# Mutating a minibinder against a NADAR domain-containing protein

Target, a NADAR domain-containing protein: MHVVPKFEGDYFFLSNFYEAPIIFSSPILAPGEDGLKFMTGEHAFQAAKIHAMDPVDKQARMNYVVSVANAPTPSKAKYLGRSVKIDLDKWDSIKDECMREVVFQKFLQHPELRTQLRATGSAMLVEGNTWGDTYWGRADGKGYNKLGAILMEVRGWWHWQARRNQPEMGS

Starting binder, 71 residues: MSQKSKFRFKSFLFKLHRRYNQLRANGGSEEDFEELFSPEIKEEMKKKYKKFFPGSDDFEEFLEKFKKRLR

Here is the predicted structure of the unmutated complex.
Amino acid sequence: MHVVPKFEGDYFFLSNFYEAPIIFSSPILAPGEDGLKFMTGEHAFQAAKIHAMDPVDKQARMNYVVSVANAPTPSKAKYLGRSVKIDLDKWDSIKDECMREVVFQKFLQHPELRTQLRATGSAMLVEGNTWGDTYWGRADGKGYNKLGAILMEVRGWWHWQARRNQPEMGS
Amino acid sequence: MSQKSKFRFKSFLFKLHRRYNQLRANGGSEEDFEELFSPEIKEEMKKKYKKFFPGSDDFEEFLEKFKKRLR
Repeated sequence: MHVVPKFEGDYFFLSNFYEAPIIFSSPILAPGEDGLKFMTGEHAFQAAKIHAMDPVDKQARMNYVVSVANAPTPSKAKYLGRSVKIDLDKWDSIKDECMREVVFQKFLQHPELRTQLRATGSAMLVEGNTWGDTYWGRADGKGYNKLGAILMEVRGWWHWQARRNQPEMGS
Repeated sequence: MSQKSKFRFKSFLFKLHRRYNQLRANGGSEEDFEELFSPEIKEEMKKKYKKFFPGSDDFEEFLEKFKKRLR
């Protein structure tokens, strides 16, 4: 079994910190908002916290999303996401689906990254890290590796899509 | 056709593909497979399909092809 144990070097494109601009609109972002560009998956993921903010204060929600979109680095986007007040139970209930959508759109919107993802074949993709994230990745050999699992699901979709384009099947 | 319609339709299809893979991994029956395509799911799928292909009238043909390809 082949394992990619960390998203670095030739595999850095798998990281949420990799610069691959992603365009999002409702419903993952603010209602009525259209075409915001998020420079990395981390920016987009932190912006998705809008869905766990108080829905009554539309201006606060819009201000948050725009501030994340304008963050100069994925680290700053992550910091903004740590600072925003959200319903934690609501966020815990939706965060996996939010990450799944972010990762899916990243590879939908960047065909060159899609090719690289497919080239990882059937390798186990692991977000190994030294900062203790055991939910999205693995630290010290421990963790759920939810990001890696999502990446492998999205990879499976693109392998499946490639199979359906047989010449004899037509349009 | 707008980029939003494309992104939303493709995401919807990805979610169905994922649900099918989970069903297959759990040993689901043909009845379980048909339940993935509840009337509510079909209606939502049709709405997104028509936004991606404005003016189309071939949704049922697309649906049957998509179901066959999931296998």

The site lay mainly on target helices, where F104, L108, V154, W157 and W160 offered a hydrophobic surface bordered by charged and polar residues. Target I23, S25 and D34 lay at one edge. The binder approached with helices 1 and 4.

All structures and outcomes here came from computed models, with nothing measured. Each variant was built on the current lead, initially the starting binder, and compared with it. Mutated positions always belong to the binder, and the partners they touch to the target.

## K15R/F66L

K15 formed a salt bridge with target E97, and F66 rested against W160. Predicted binding was weaker, and both mutations were dropped. The variant had no reliable pose, so its contacts could not explain the loss.

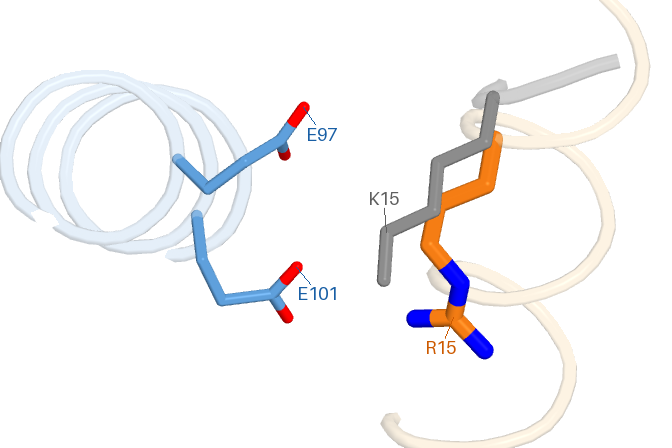
K15R near target E97 and E101, with the old side chain gray, the new one orange and target residues blue. Throughout, dashed lines are the polar contacts of just the one model drawn; the text goes by what most predictions agree on, which may be fewer bonds.

## K4N/L13F

K4 only brushed target S25 and D34, while L13 lay against W157. This variant ranked far lower and was discarded. It could not be placed with confidence. Phenylalanine may have been too bulky beside W157, but the asparagine could also have been responsible.

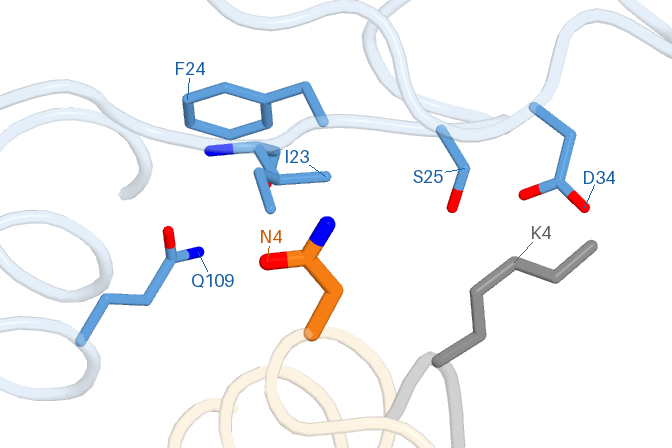
K4N overlaid on the earlier pose, near target I23, S25 and D34.

## R69D

R69, in helix 4, touched target W160 and R164, bringing positive charges close together. Predicted affinity rose, and this variant became the current lead. D69 formed a salt bridge with R164, and its backbone hydrogen-bonded to W160. Turning repulsion into attraction probably accounted for the gain.

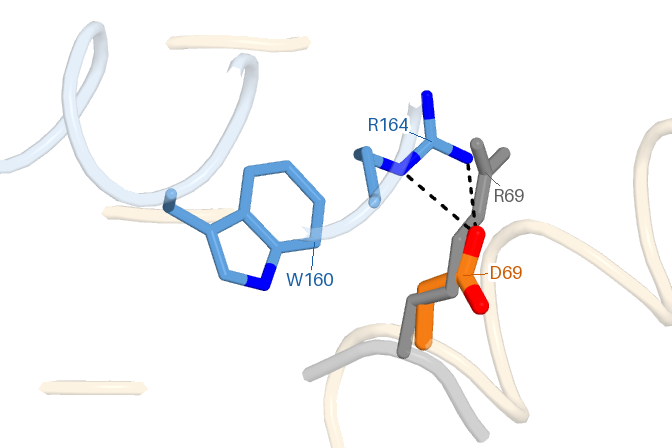
R69D beside target W160 and R164.

## K4L/K10R

K4 lay against target S25, and K10 against F104 and L108. Predicted binding was much weaker, so the lead stood. The binder adopted a different pose: L4 met H51 and I94, while R10 touched F104, formed a salt bridge with E101 and hydrogen-bonded to the M169 backbone. These contacts apparently made a poor substitute for the earlier arrangement.

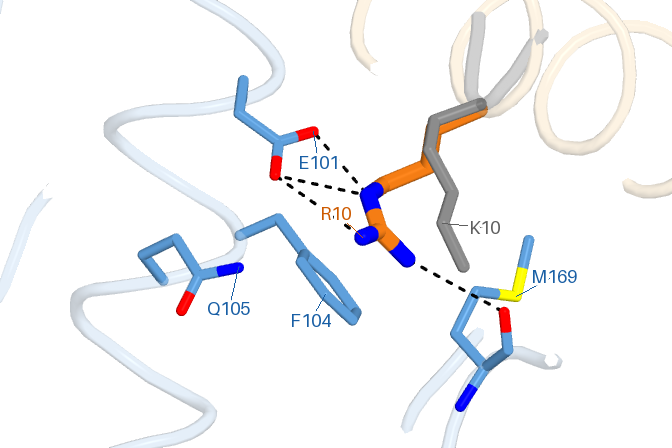
K10R with the old binder overlaid on the variant's pose, near target E101, F104 and M169.

## S11D/D69E

S11 hydrogen-bonded to target E101 and touched F104; D69 paired with R164 and bonded to W160. Predicted affinity fell sharply, and neither mutation was kept. No dependable pose emerged. Aspartate beside E101 would be expected to repel it, although the longer acid at 69 may have contributed.

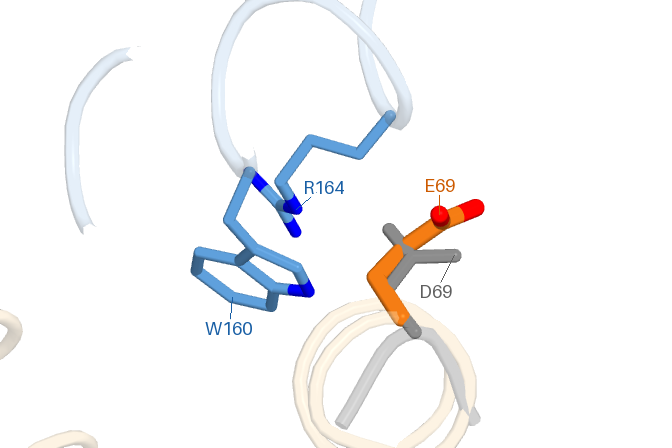
D69E overlaid on the earlier pose, beside target W160 and R164.

## K10R/F14A

K10 contacted target F104 and L108, and F14 sat among R100, F104, V154 and W157. The variant ranked far below the lead and was set aside. Its placement was uncertain. Alanine would leave the central hydrophobic pocket largely empty, but K10R had now appeared in two large losses, so either could have mattered.

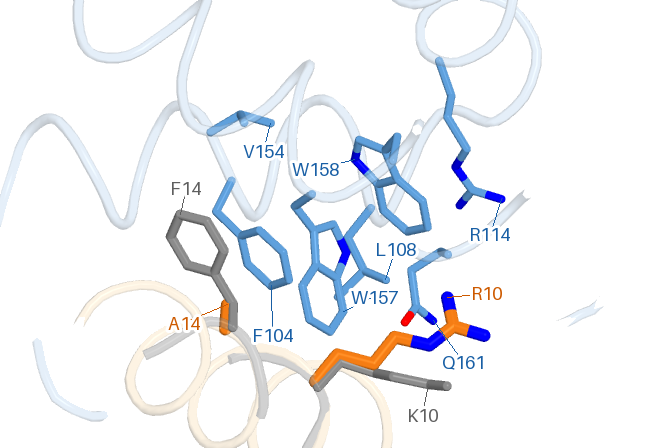
F14A and K10R overlaid on the earlier pose, near target F104, L108, V154 and W157.

## F7N/F52A

F7 touched target Q105, L108 and Q109, with its backbone hydrogen-bonded to Q105. F52, in helix 3, had no consistent target partner. Predicted binding was stronger, and both mutations entered the lead.

N7 kept the backbone bond and the L108 contact, while A52 stayed off the interface. Binder R8 gained a hydrogen bond to target S25, and binder F14 reached E153. Helix 1 may have settled differently, though neither mutation could be credited alone.

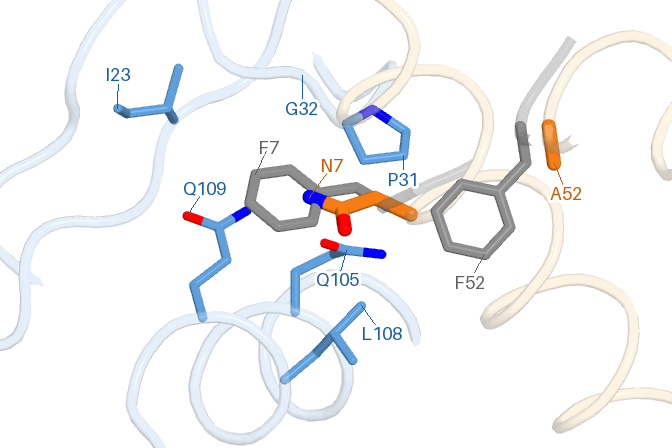
F7N and F52A, with target Q105, L108 and Q109.

## K4L/K10Q

K4 grazed target S25, E33 and D34, while K10 lay across F104 and L108. The variant ranked higher and took over as the lead.

L4 nestled against I23 and D34, and Q10 kept the lysine's partners, although binder F14 lost touch with E153. Leucine plausibly supplied hydrophobic packing at the edge, and glutamine removed a charge from a nonpolar patch. K4L had fared badly alongside K10R in an earlier background, which showed how little a double mutant says about either half.

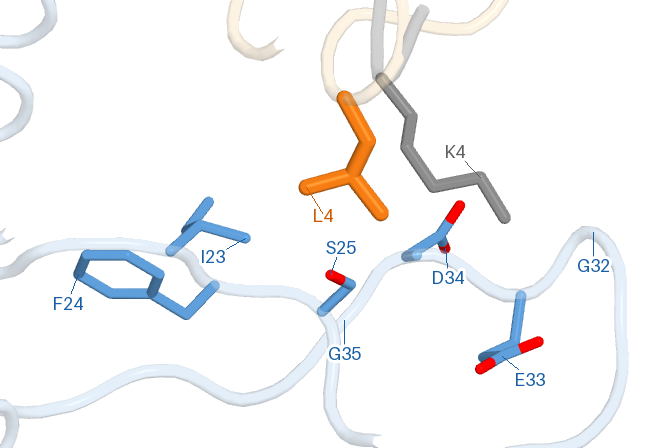
K4L near target I23, S25, E33 and D34.

## L13R

L13 leaned on target W157. With arginine there, predicted affinity fell, and leucine was retained. R13 still touched W157 and added hydrogen bonds to Q161 and Q166, while binder F14 regained E153. The contacts alone did not explain the loss; exposed hydrogen bonds may have been worth less than leucine's nonpolar fit against the ring.

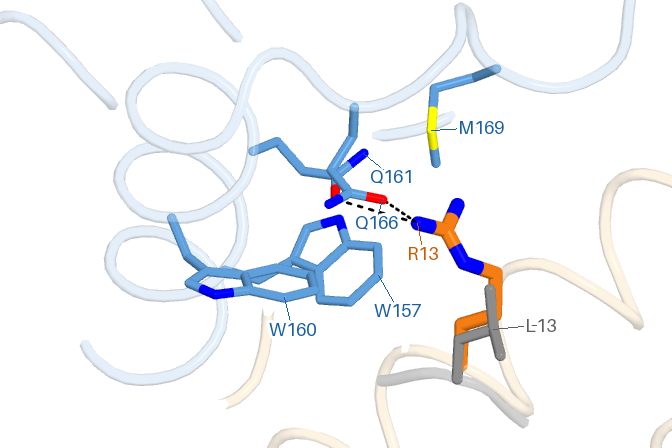
L13R near target W157, Q161 and Q166.

## N7V

N7 touched target L108 and bonded to Q105 through its backbone. This variant ranked lower and was not carried forward. V7 kept L108, and binder L4 reached S25, but both position 7 and binder S11 lost their hydrogen bonds to Q105. Valine, which branches close to the backbone, may have disturbed how the helix sat there.

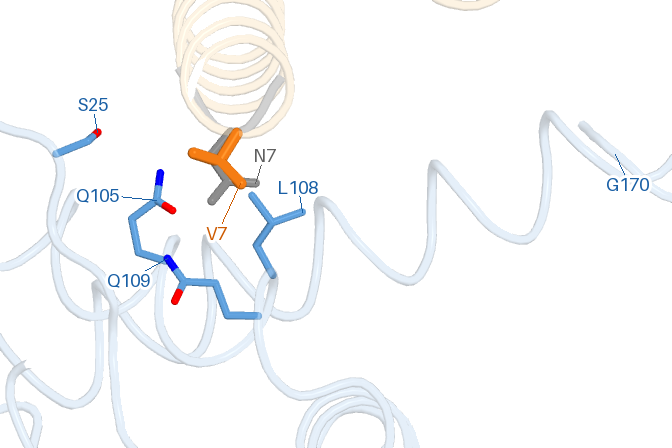
N7V beside target Q105, L108 and Q109.

## N7Y/L70I

N7 engaged target Q105 and L108, and L70 touched W160. Predicted binding was essentially unchanged, so the lead remained. Y7 preserved the backbone bond to Q105 and the L108 contact, and added Q109; I70 stayed on W160. Binder S11 again lost its bond to Q105, suggesting that this loss alone had not explained the valine result.

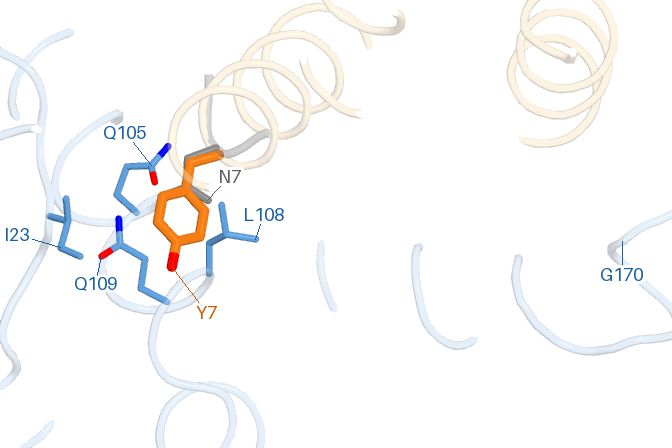
N7Y near target Q105, L108 and Q109.

## Q10M/H17W

Q10 covered target F104 and L108, while H17 lay against W157 and W160. The variant ranked about level with the lead and was not adopted. M10 kept the same partners, and W17 extended to G156. Extra hydrophobic bulk seemed to be tolerated without any net benefit.

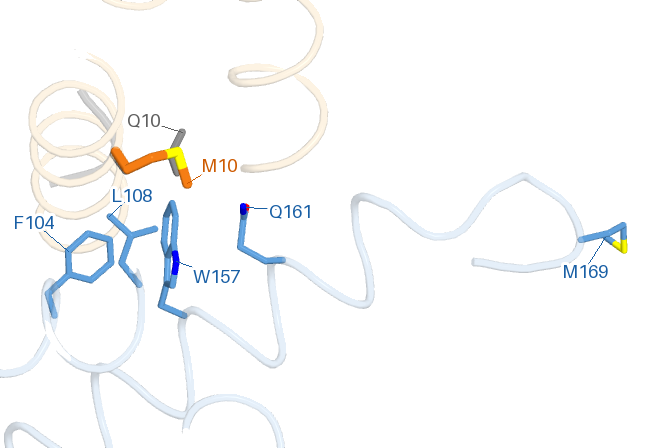
Q10M near target F104, L108 and W157.

## L4G/F66I

L4 sat against target I23 and D34, and F66 against W160. Predicted binding weakened, and both mutations were rejected. G4 merely skimmed E33, and I66 made only glancing contact with W160 and R164. Packing had thinned at both ends of the interface, and either loss could have been the cause.

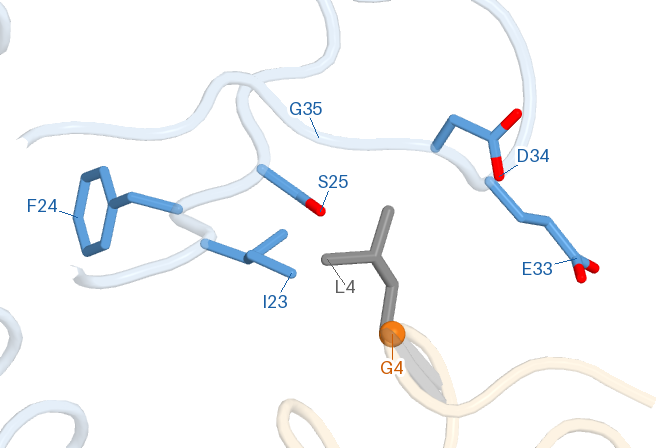
L4G near target I23, E33 and D34.

## H17Y

H17 contacted target W157 and W160. Predicted affinity held about steady with tyrosine, and histidine stayed. Y17 kept both tryptophans, touched G156 and hydrogen-bonded to the backbone of G156 and W157. Binder L4 and F14 also picked up S25 and E153, respectively. Histidine apparently already did what this position needed.

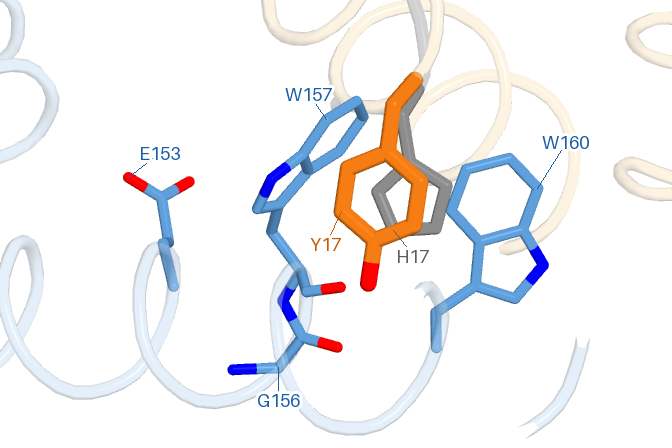
H17Y beside target G156, W157 and W160.

## L4V/F14D

L4 touched target I23 and D34, while F14 filled the space among R100, F104, V154 and W157. Predicted affinity dropped steeply, leaving the lead in place. The model found no convincing pose. Burying a carboxylate among hydrophobic residues is costly, making F14D the likelier cause, though it was not tested alone.

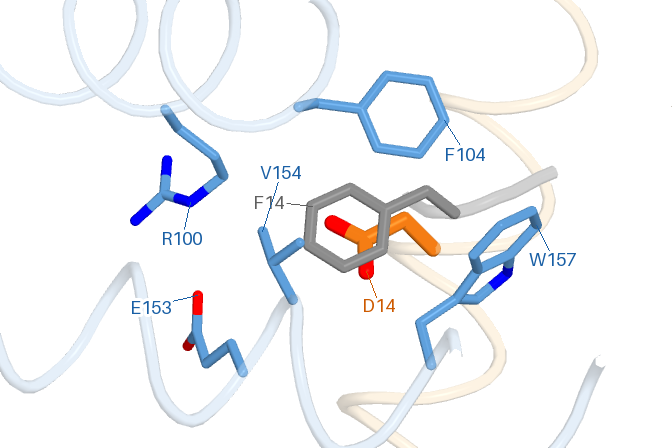
F14D near target R100, F104, V154 and W157.

## Q10H/F14M

Q10 lay on target F104 and L108, and F14 occupied the central pocket. Predicted binding was weaker, and the variant was dropped. H10 kept the same partners, and binder L4 gained S25. M14 retained R100, F104 and W157 but no longer reached V154. Flexible methionine may have filled the pocket less well than a ring, although histidine's share was unknown.

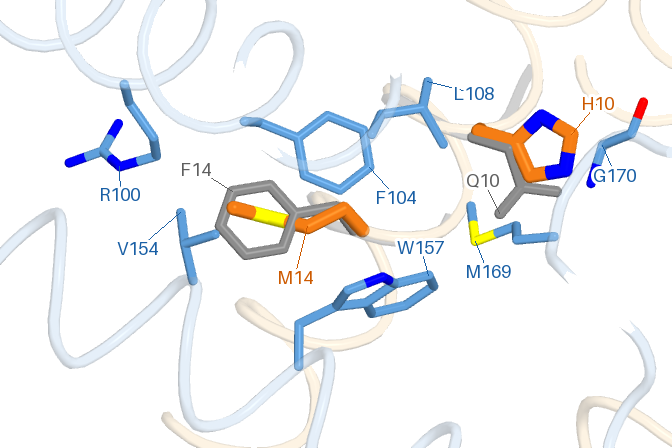
F14M and Q10H near target F104, L108, V154 and W157.

## Q10E/H17W

Q10 touched target F104 and L108; H17 touched W157 and W160. The ranking barely moved, and the lead was kept. E10 held its partners, reached W157 and hydrogen-bonded to Q161, while W17 again added G156. Since methionine and glutamate performed similarly alongside W17, position 10 evidently did not need to be uncharged.

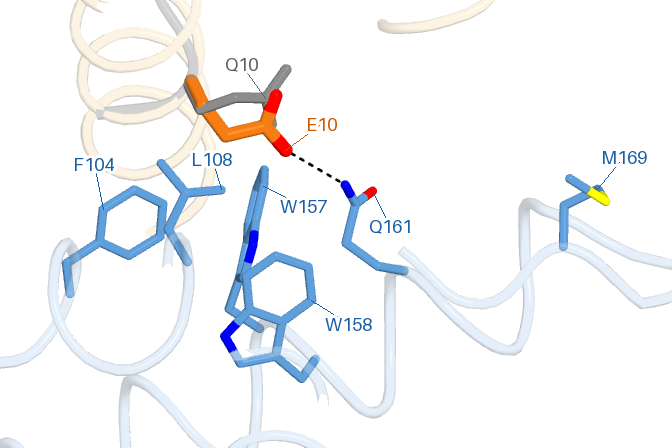
Q10E near target F104, L108, W157 and Q161.

## The final design and its site

The best design carried K4L/F7N/K10Q/F52A/R69D. It ranked far higher than the starting binder and had a confidently predicted interface.

Final binder: MSQLSKNRFQSFLFKLHRRYNQLRANGGSEEDFEELFSPEIKEEMKKKYKKAFPGSDDFEEFLEKFKKDLR

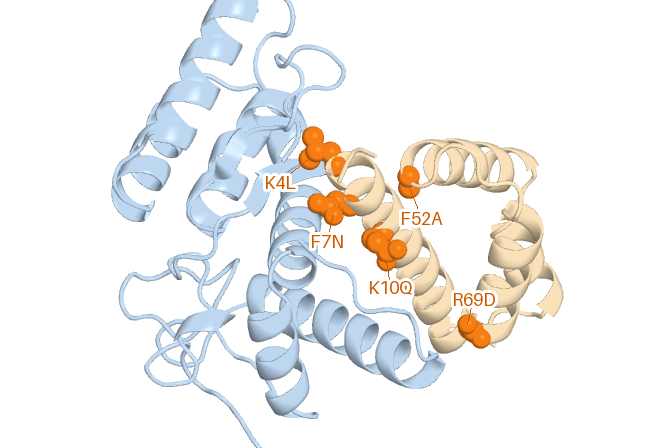
The final complex, with the target pale blue, the binder pale orange and side chains that differ from the start as orange spheres.

The predictions favored a hydrophobic core on binder helix 1: phenylalanine at 14 among target F104, V154 and W157, leucine at 13 against W157, and a ring at 17 against W157 and W160. Histidine, tyrosine and tryptophan all served at 17. Leucine at 4 suited target I23, asparagine or tyrosine at 7 preserved the backbone bond to Q105, and position 10 accepted glutamine, methionine or glutamate over F104 and L108.

Around that core, the favored design paired binder R8 with target S25, S11 with E101 and Q105, K15 with E97, and R18 with E153. On helix 4, F66 and L70 covered target W160, and aspartate at 69 complemented R164, the only gain traced to a single mutation.

The predictions argued directly against arginine at 13 or 69 and valine at 7. Less certainly, because the evidence came from paired mutations, they disfavored replacing F14 or F66, shrinking L4, and placing phenylalanine at 13, arginine at 10 or aspartate at 11.